The target is the molecular chaperone Tir from Verrucomicrobiota, or possibly one domain of it: METLKQYLATLKNTLGLDKLELNDDNQTYLLFDDIILVQITYKDDDSVELLAKLGVVDADNEALYQRIMEANLFWNGTEGAILSMDPVSQSIELVRRELMPDIPDYKFFEKRIESFVNVAEHWIKTIAEESGSEANAAVGMQI

The starting design is a 92-residue minibinder: GPDSLPNRRYVYAFLLQKVPGSDTATLTIPVRRRGDPPATLVRQIPAGEDLTIEVEDDDDDDDSITLIVRVGDDVETFVKRKNEDEFVKLPQ

In silico complex, binder last:
């Protein structure tokens, strides 16, 4: 946890933010370019979890679900993350979880966030285009 | 994607902190743009509801940033204008 706090302090300065801190549930949130919300969570096993909600895909859109399944094969479309569907909301989610020792310094941490944001952006736009909707700035979370 | 994190145009951090012993949380949204004074939105909101945050930060003539905060059915809109250091709540 202390290592992640140090990485977040450096990330705060890199991004020009006034504040970037974990809350009491060990979570913080970054919004990039109005549409890419990344939740960062520190977990009990000394891992960091990145999560982004990418949009809702109708259950009958078989072609888009097939593309999502294909993207997970050997991480070809996810750069080490996983695409999944939340069965409650039907929202497609991008998740990456990694042990803190596997992130040896801030440069690796920054690249993990960068990769995740880029993949999330691609899939948000893909889901919006395939669903016939625009990628919107609306970003949801449940408290 | 093609963009490195330092080249992302708009980046915002949210802090959501449950208030101990209460049904509320504190939502904190510090906002900084290159070349503009920072501002921070701080709101007490009910816990246990869905929270949606919409950001409108187009680079038009005003160069303003609008935050639309929805908690359940309750919606509040806040604007930070260029060169200002505070959010102003708009009438609903």
């Amino acid at each position: 946890m202390e290592t992640l706090k140090q990485y977040l302090a450096t990330l705060k300065n890199t991004l020009g933010l006034d504040k970037l801190e974990l809350n009491d549930d060990n979570q913080t949130y970054l919004l990039f370019d109005d549409i890419i919300l990344v939740q960062i969570t520190y977990k009990d096993d000394d891992s960091v979890e990145l999560l982004a909600k990418l949009g809702v895909v109708d259950a009958d859109n078989e072609a888009l679900y097939q593309r999502i399944m294909e993207a997970n094969l050997f991480w070809n479309g996810t750069e080490g993350a996983i695409l999944s569907m939340d069965p409650v909301s039907q929202s497609i989610e991008l998740v990456r979880r990694e042990l803190m020792p596997d992130i040896p310094d801030y440069k690796f941490f920054e690249k993990r966030i960068e990769s995740f944001v880029n993949v999330a952006e691609h899939w948000i736009k893909t889901i919006a285009e395939e669903s016939g909707s625009e990628a919107n700035a609306a970003v949801g979370m449940q408290i | 994607g093609p963009d490195s994190l330092p080249n992302r145009r708009y980046v915002y951090a949210f802090l959501l902190q449950k208030v101990p012993g209460s049904d509320t949380a504190t939502l904190t949204i510090p906002v900084r743009r290159r070349g503009d004074p920072p501002a921070t939105l701080v709101r007490q909101i009910p816990a246990g509801e869905d929270l949606t945050i919409e950001v409108e930060d187009d680079d038009d003539d005003d160069d303003s940033i609008t935050l639309i905060v929805r908690v359940g059915d309750d919606v509040e809109t806040f604007v930070k204008r260029k060169n200002e250091d505070e959010f102003v709540k708009l009438p609903q």

The site on the target includes a strand running from Thr28 to Phe32, a loop carrying Asp33 and Asp34, and a terminal strand from Val139 to Ile143. Nearby, helices contribute Leu15, Ile113 and Val117, and another loop runs from Gly16 to Asp24. In the starting model, the binder pairs its first and fourth strands with those target strands, while its N-terminal loop lies against the helix bearing Val117.

Every structure and outcome here is a computed prediction, and none comes from a laboratory assay. Each candidate is built on and compared with the baseline, the best design so far.

What does p.Ala13Leu/p.Pro38Leu do, placing leucines in the binder's first strand and in a loop?

Result: The pair is predicted to be strongly deleterious. Ala13 only grazes the target around Leu17, Tyr29 and Leu30, as Pro38 does at target Asp18, and the candidate cannot be placed reliably. Leucine may be too bulky at position 13, but the mutations are not separated.

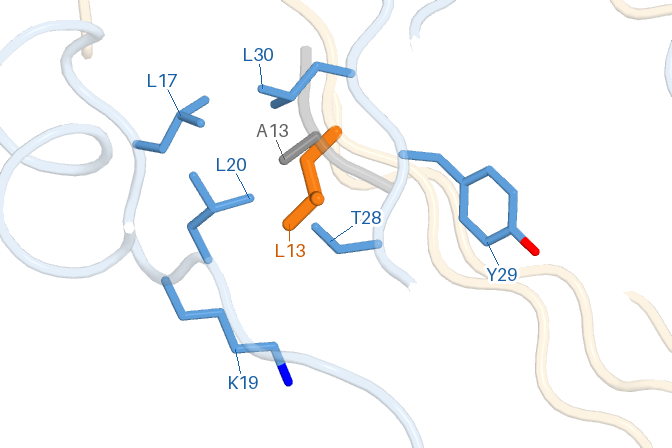
Binder p.Ala13Leu near target Leu17, Tyr29 and Leu30, with the old side chain gray, the new one orange and target residues blue. Only one of the repeated predictions is pictured each time, with dashes for its possible hydrogen bonds; the discussion ignores those that don't recur across predictions.

How does the first strand take an acid, with p.Tyr12Glu?

Result: This is predicted to be deleterious. Tyr12 pairs its backbone with target Leu31 and rests against that residue, whereas glutamate yields no dependable binding mode. An acid plausibly suits neither the leucine nor nearby target Asp34.

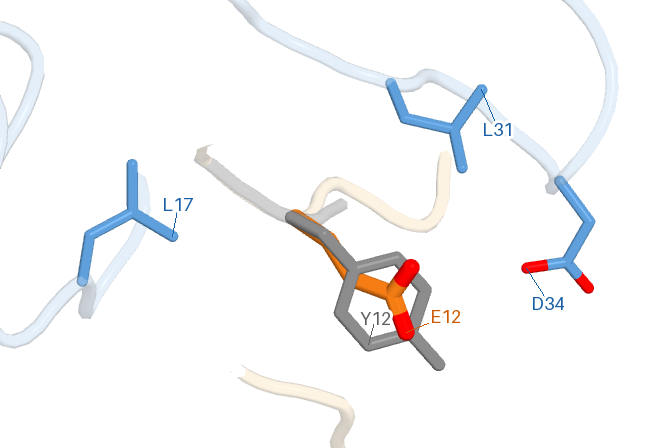
Binder p.Tyr12Glu with target Leu17, Leu31 and Asp34.

What about p.Asp3Asn/p.Pro6Ala, in the N-terminal loop?

Result: The prediction is beneficial, and both mutations enter the baseline. Asp3 hardly reaches the target, but Asn3 hydrogen-bonds to target Glu121 and, through its backbone, to target Asn118. Pro6 has only glancing contact, and Ala6 has none that persists. Removing a negative charge near an acidic helix may help, though neither mutation can be credited alone.

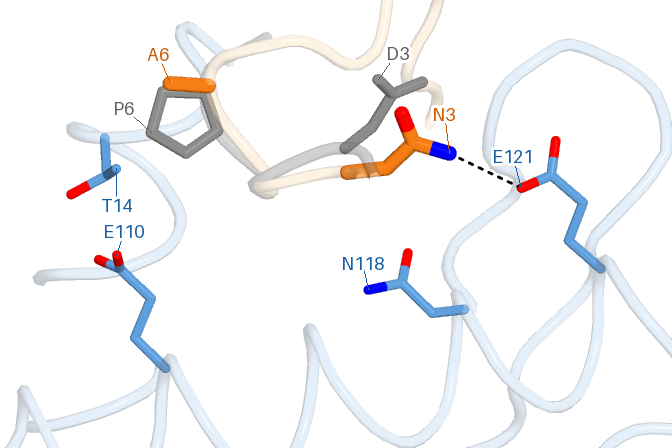
Binder p.Asp3Asn/p.Pro6Ala with target Thr14, Glu110, Asn118 and Glu121.

In the same loop, what follows from p.Leu5Ser?

Result: A strongly deleterious effect is predicted. Leu5 nestles against target Phe32, Ile113 and Glu114, and with serine the model finds no convincing placement. A small polar side chain probably cannot cover this largely hydrophobic patch.

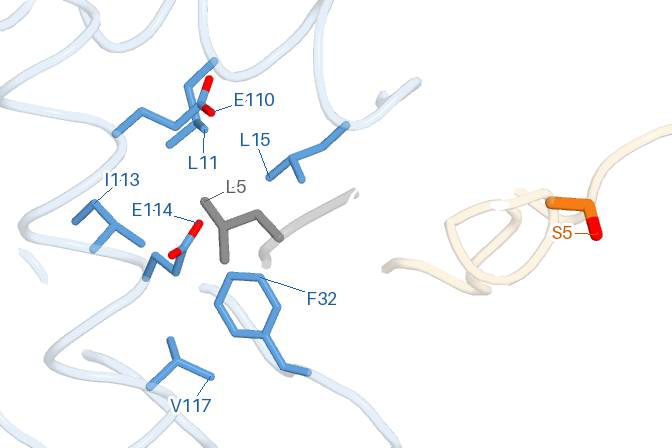
Binder p.Leu5Ser, laid onto the earlier design's pose, with target Phe32, Ile113 and Glu114.

What happens when p.Phe14Gly removes a side chain from the first strand?

Result: It is predicted to be deleterious. Phe14 pairs with the backbone of target Tyr29 and lies against Tyr29 and Leu37. Gly14 holds no lasting contact, and the binder shifts position. The ring likely helps keep this strand seated.

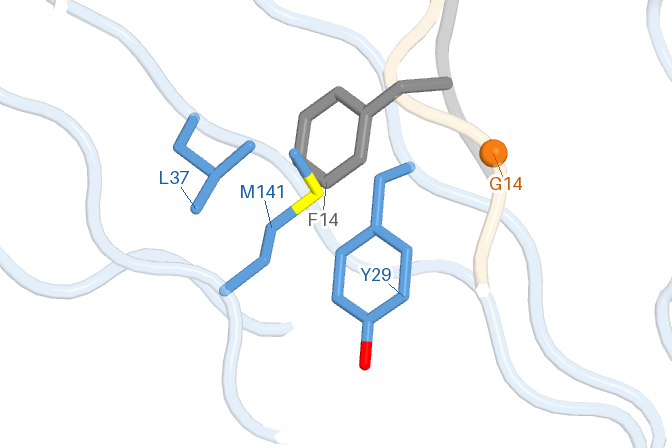
Binder p.Phe14Gly with target Tyr29, Leu37 and Met141.

How does p.Val11Asp/p.Gln17His fare, with both mutations in that strand?

Result: Together they are predicted to be strongly deleterious. Val11 touches target Leu15, Leu17 and Phe32, of which aspartate keeps only Leu15. His17 still hydrogen-bonds to target Asp24, though no longer to its backbone. A charge among hydrophobic residues is the likelier cause, but it is not isolated.

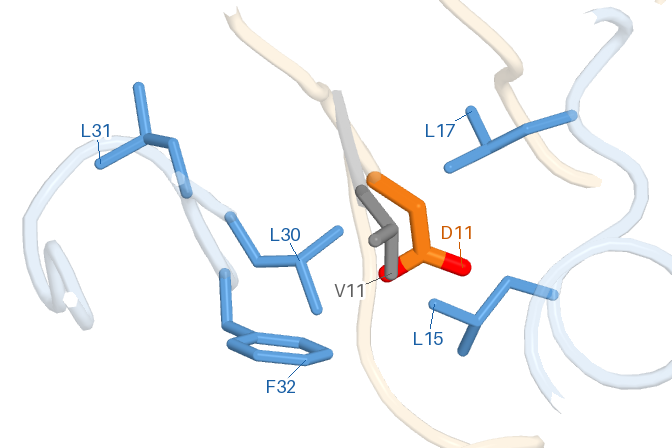
Binder p.Val11Asp with target Leu15, Leu17 and Phe32.

What do two loop tyrosines bring, in p.Arg8Tyr/p.Asp57Tyr?

Result: The candidate is predicted to be deleterious. Arg8 forms salt bridges with target Asp33 and Glu121. Tyr8 adds packing against target Ile36 and Val117 and hydrogen-bonds to Glu121, but has no charge to pair. Asp57 sits near the like-charged target Asp34, while Tyr57 makes no stable contact. The lost salt bridges may outweigh the new packing, although position 57 could contribute.

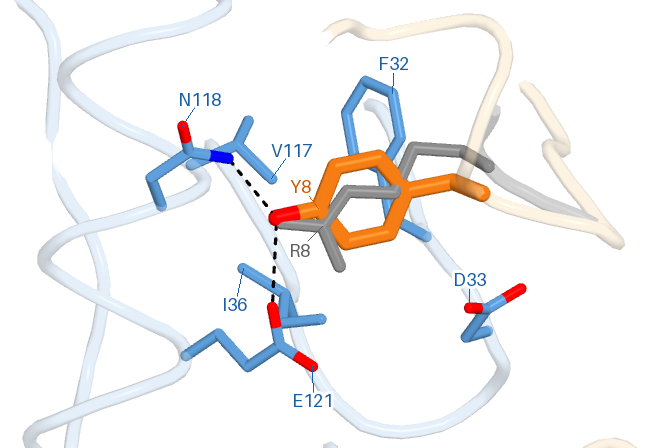
Binder p.Arg8Tyr with target Asp33, Ile36, Val117 and Glu121.

Back in the N-terminal loop, what is the effect of p.Leu5Gly?

Result: Glycine is predicted to be deleterious. The leucine's contacts with target Phe32, Ile113 and Glu114 disappear. Binder Arg8 also stops packing against target Phe32 and Asp33, and binder Arg9 moves in. This suggests that Leu5 positions the surrounding loop.

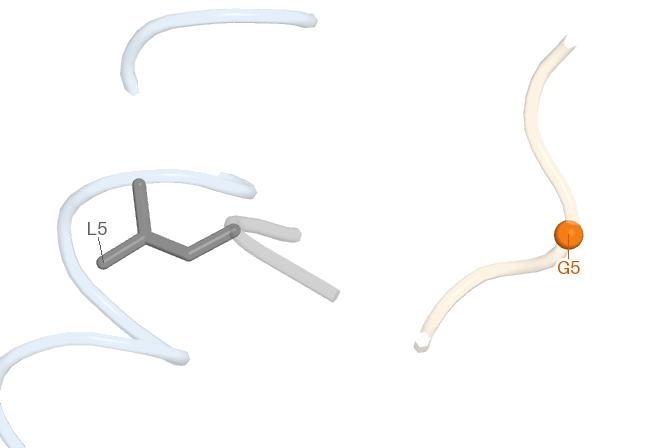
Binder p.Leu5Gly, with the old binder laid onto the new pose and no target residue close enough to draw.

And p.Glu49His, in the fourth strand?

Result: This mutation is predicted to be strongly beneficial, and it joins the baseline. Glu49 only brushes target Met141 in the preceding baseline, whereas His49 pairs its backbone with target Ile143. Elsewhere, binder Leu5 gains target Leu15 and binder Tyr12 gains packing on target Leu31 and a hydrogen bond to Asp34, while binder Phe14 and Leu16 lose some contacts. Shedding a charge may help the strand settle. However, Glu49 makes the same backbone pairing in the starting design, so the contacts explain the gain only partly.

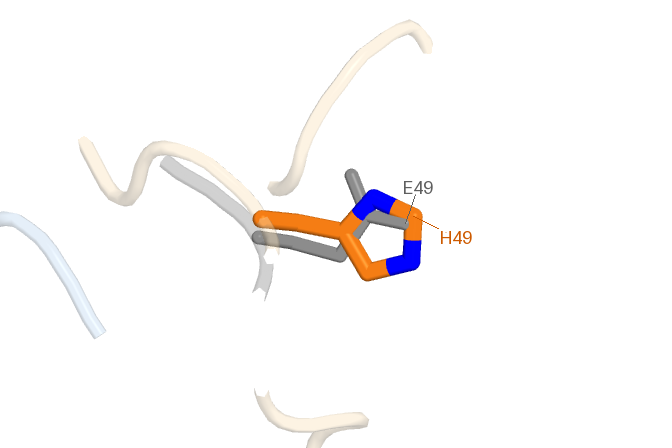
Binder p.Glu49His, with the old binder laid onto the new pose and no target residue near enough to show.

How does the loop combination p.Leu5Gly/p.Asp57Ser compare?

Result: It is predicted to be strongly deleterious. Leu5 now contacts target Leu15, Phe32, Ile113, Glu114 and Val117, while glycine merely skims Glu114. Ser57 replaces the like-charge encounter with target Asp34 by a hydrogen bond. Any benefit there seems unable to offset losing the leucine, a loss already unfavorable alone.

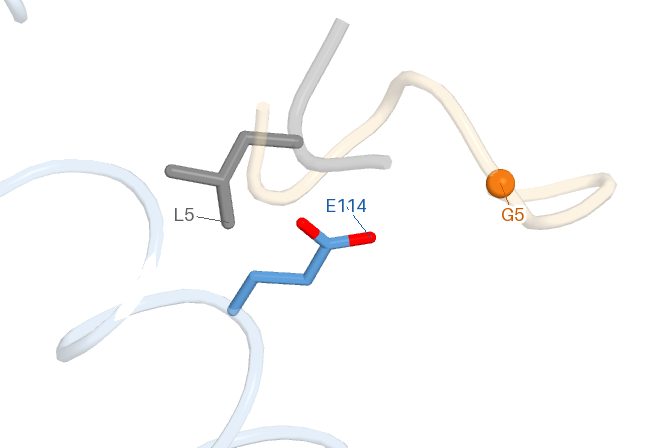
Binder p.Leu5Gly near target Glu114, with the old binder laid onto the new pose.

What does a small amide do in the first strand, with p.Tyr12Asn?

Result: The predicted effect is strongly deleterious. Asn12 preserves the backbone pairing with target Leu31, but loses the packing on it and the hydrogen bond to target Asp34. Backbone pairing alone appears insufficient here.

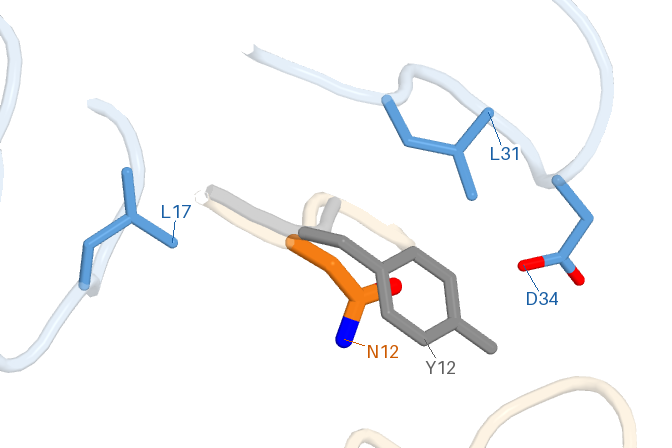
Binder p.Tyr12Asn with target Leu17, Leu31 and Asp34.

What comes of p.Arg32Lys/p.Asp57Tyr, in the second strand and a loop?

Result: This pair is predicted to be strongly deleterious. Arg32 hydrogen-bonds to the backbone of target Leu15 and lies against Gly16, whereas lysine scarcely reaches that loop. Tyr57 rests on target Asp34. Arginine's longer reach may matter, but the two effects cannot be disentangled.

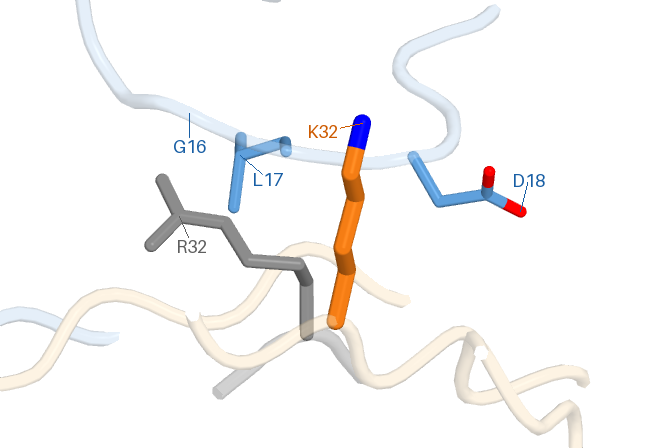
Binder p.Arg32Lys near target Gly16, Leu17 and Asp18, with the old binder laid onto the new pose.

What about p.Asn83Gly, in a loop near the binder's C-terminus?

Result: It is predicted to be strongly deleterious. Neither residue makes sustained contact with the target, yet binder Tyr12 loses its side-chain contacts with target Leu31 and Asp34. Local contacts do not explain this outcome.

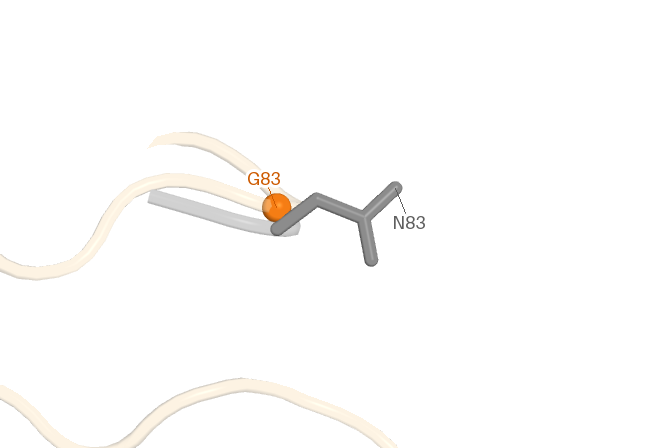
Binder p.Asn83Gly, with the old binder laid onto the new pose and no target residue within drawing range.

How do the opposite charges of p.Tyr12Arg/p.Pro38Glu perform?

Result: The prediction is strongly deleterious. Arg12 keeps the pairing and packing with target Leu31 and forms a salt bridge with Asp34. Glu38 gives up the proline's contact with target Asp18, and binder Phe14 loses target Val139 and Met141. An acid near Asp18 may hurt, or arginine may replace the ring poorly.

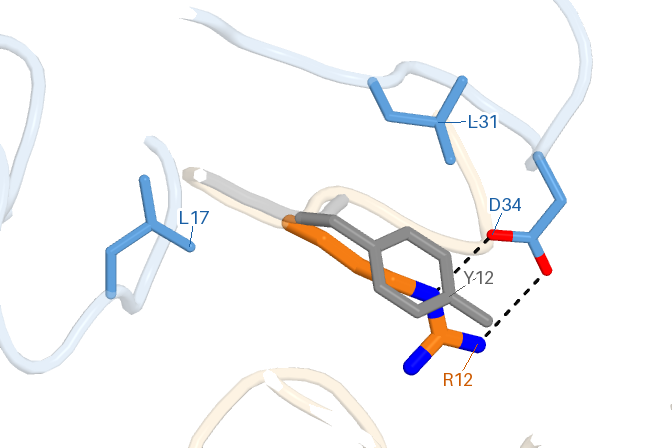
Binder p.Tyr12Arg with target Leu17, Leu31 and Asp34.

What follows from p.Tyr12Phe/p.Thr40Lys, in the first and third strands?

Result: These mutations are predicted to be deleterious. Phe12 retains the contacts with target Leu31 but lacks the hydroxyl that bonds to Asp34. Lys40 barely approaches target Asp18, to which Thr40 hydrogen-bonds. Either lost bond could account for the decline.

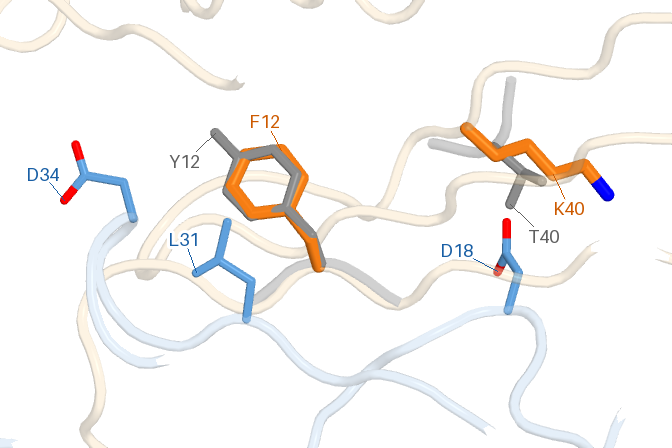
Binder p.Tyr12Phe/p.Thr40Lys with target Asp18, Leu31 and Asp34.

And p.Tyr10Lys/p.Val31Leu, in the first and second strands?

Result: A strongly deleterious outcome is predicted. Lys10 keeps the backbone bonds to target Asp33 and adds a salt bridge with Asp34, while binder Tyr12 loses its bond to that aspartate. Leu31 of the binder lacks the valine's faint contact with target Leu17. Competition for Asp34 or crowding within the binder is possible, but neither is established.

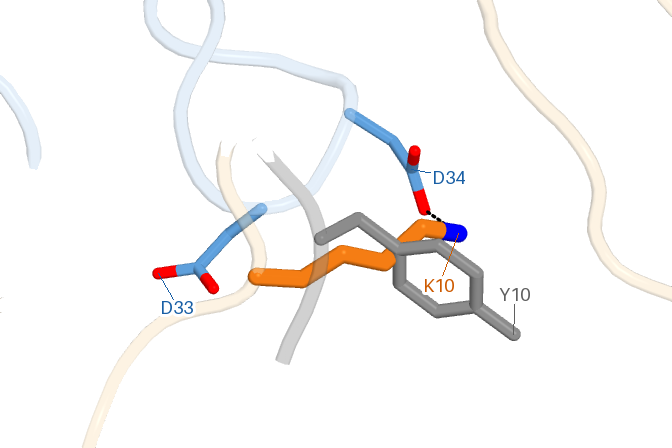
Binder p.Tyr10Lys with target Asp33 and Asp34.

What does p.Tyr12Lys do on its own?

Result: Lysine is predicted to be strongly deleterious. Only its backbone pairing with target Leu31 survives, and no salt bridge to target Asp34 forms. The position seems to favor tyrosine's ring and hydroxyl over simple charge complementarity.

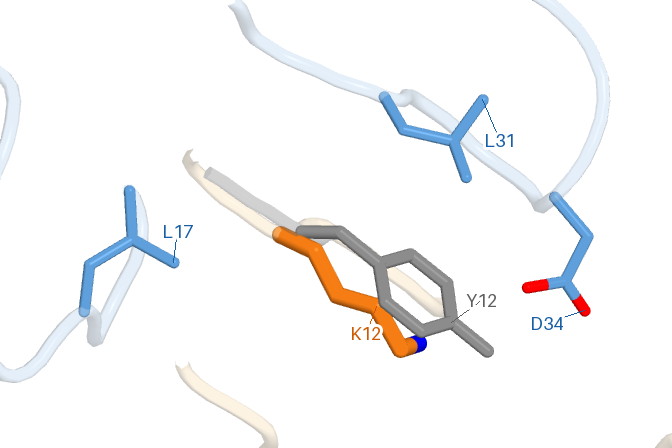
Binder p.Tyr12Lys with target Leu17, Leu31 and Asp34.

How does p.Val11Glu/p.Arg32Lys turn out, across the first two strands?

Result: The combination is predicted to be strongly deleterious. Glu11 touches target Leu15 and Phe32 but loses Leu17. Lys32 stays against target Gly16 without arginine's bond to the Leu15 backbone. Both an acid in hydrophobic surroundings and the missing bond are plausible costs.

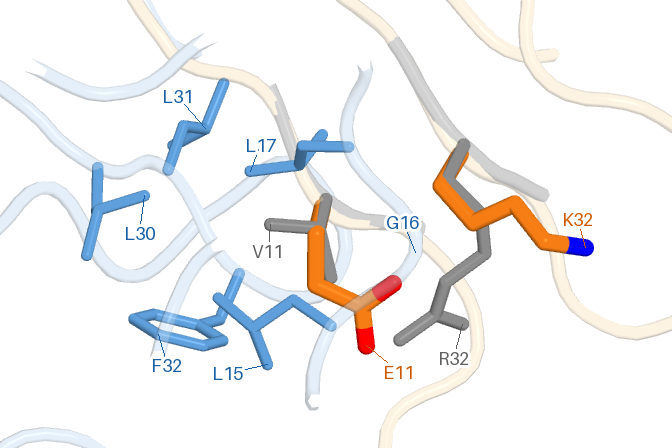
Binder p.Val11Glu/p.Arg32Lys with target Leu15, Gly16, Leu17 and Phe32.

What happens when p.Leu51Ile swaps isomers in the fourth strand?

Result: The swap is predicted to be strongly deleterious. Ile51 keeps the backbone pairing with target Met141 and the contact with Ile143, but no longer packs against Met141. Branching closer to the backbone probably fits this surface less well.

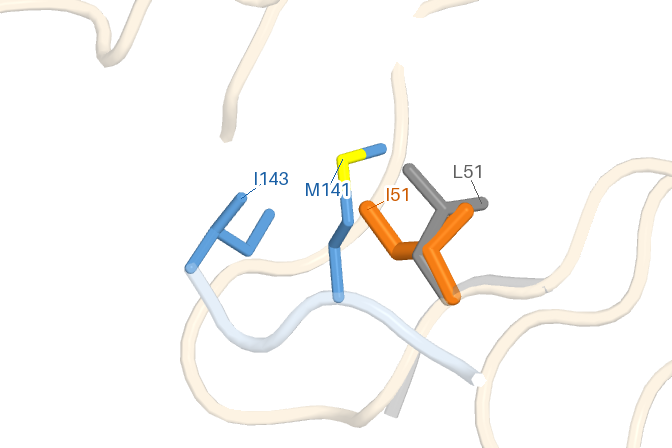
Binder p.Leu51Ile near target Met141 and Ile143, with the old binder laid onto the new pose.

The best design overall carries p.Asp3Asn/p.Pro6Ala/p.Glu49His. Its interface is modelled with confidence, and it is predicted to improve greatly on the start.

Its sequence is: GPNSLANRRYVYAFLLQKVPGSDTATLTIPVRRRGDPPATLVRQIPAGHDLTIEVEDDDDDDDSITLIVRVGDDVETFVKRKNEDEFVKLPQ

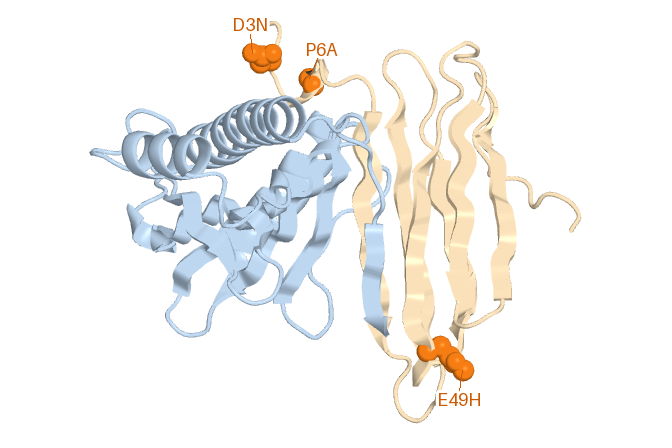
The whole final complex, with the target pale blue, the binder pale orange and the side chains that differ from the start as orange spheres.

What, then, does this target want? The predictions favor a binder that pairs with both target strands: binder Tyr10, Tyr12 and Phe14 along target Asp33, Leu31 and Tyr29, and binder Gly48, His49, Leu51 and Ile53 along target Ile143, Met141 and Val139.

Around that backbone, they favor well-fitted hydrophobic side chains: leucine at binder position 5 against target Phe32 and the helices, an aromatic ring at 14, and leucine rather than isoleucine at 51. Position 12 does best with tyrosine, which serves both target Leu31 and Asp34, and histidine is preferred to glutamate at 49. On weaker evidence from combined mutations, they favor keeping binder Arg8, Val11, Ala13, Arg32 and Thr40, along with the Asn3 and Ala6 pair.

The predictions argue against shrinking the hydrophobic anchors, placing acids at binder positions 11 or 12, and replacing Asn83 with glycine despite its lack of target contact. They also give no support to trading the first strand's tyrosines for salt bridges with target Asp34.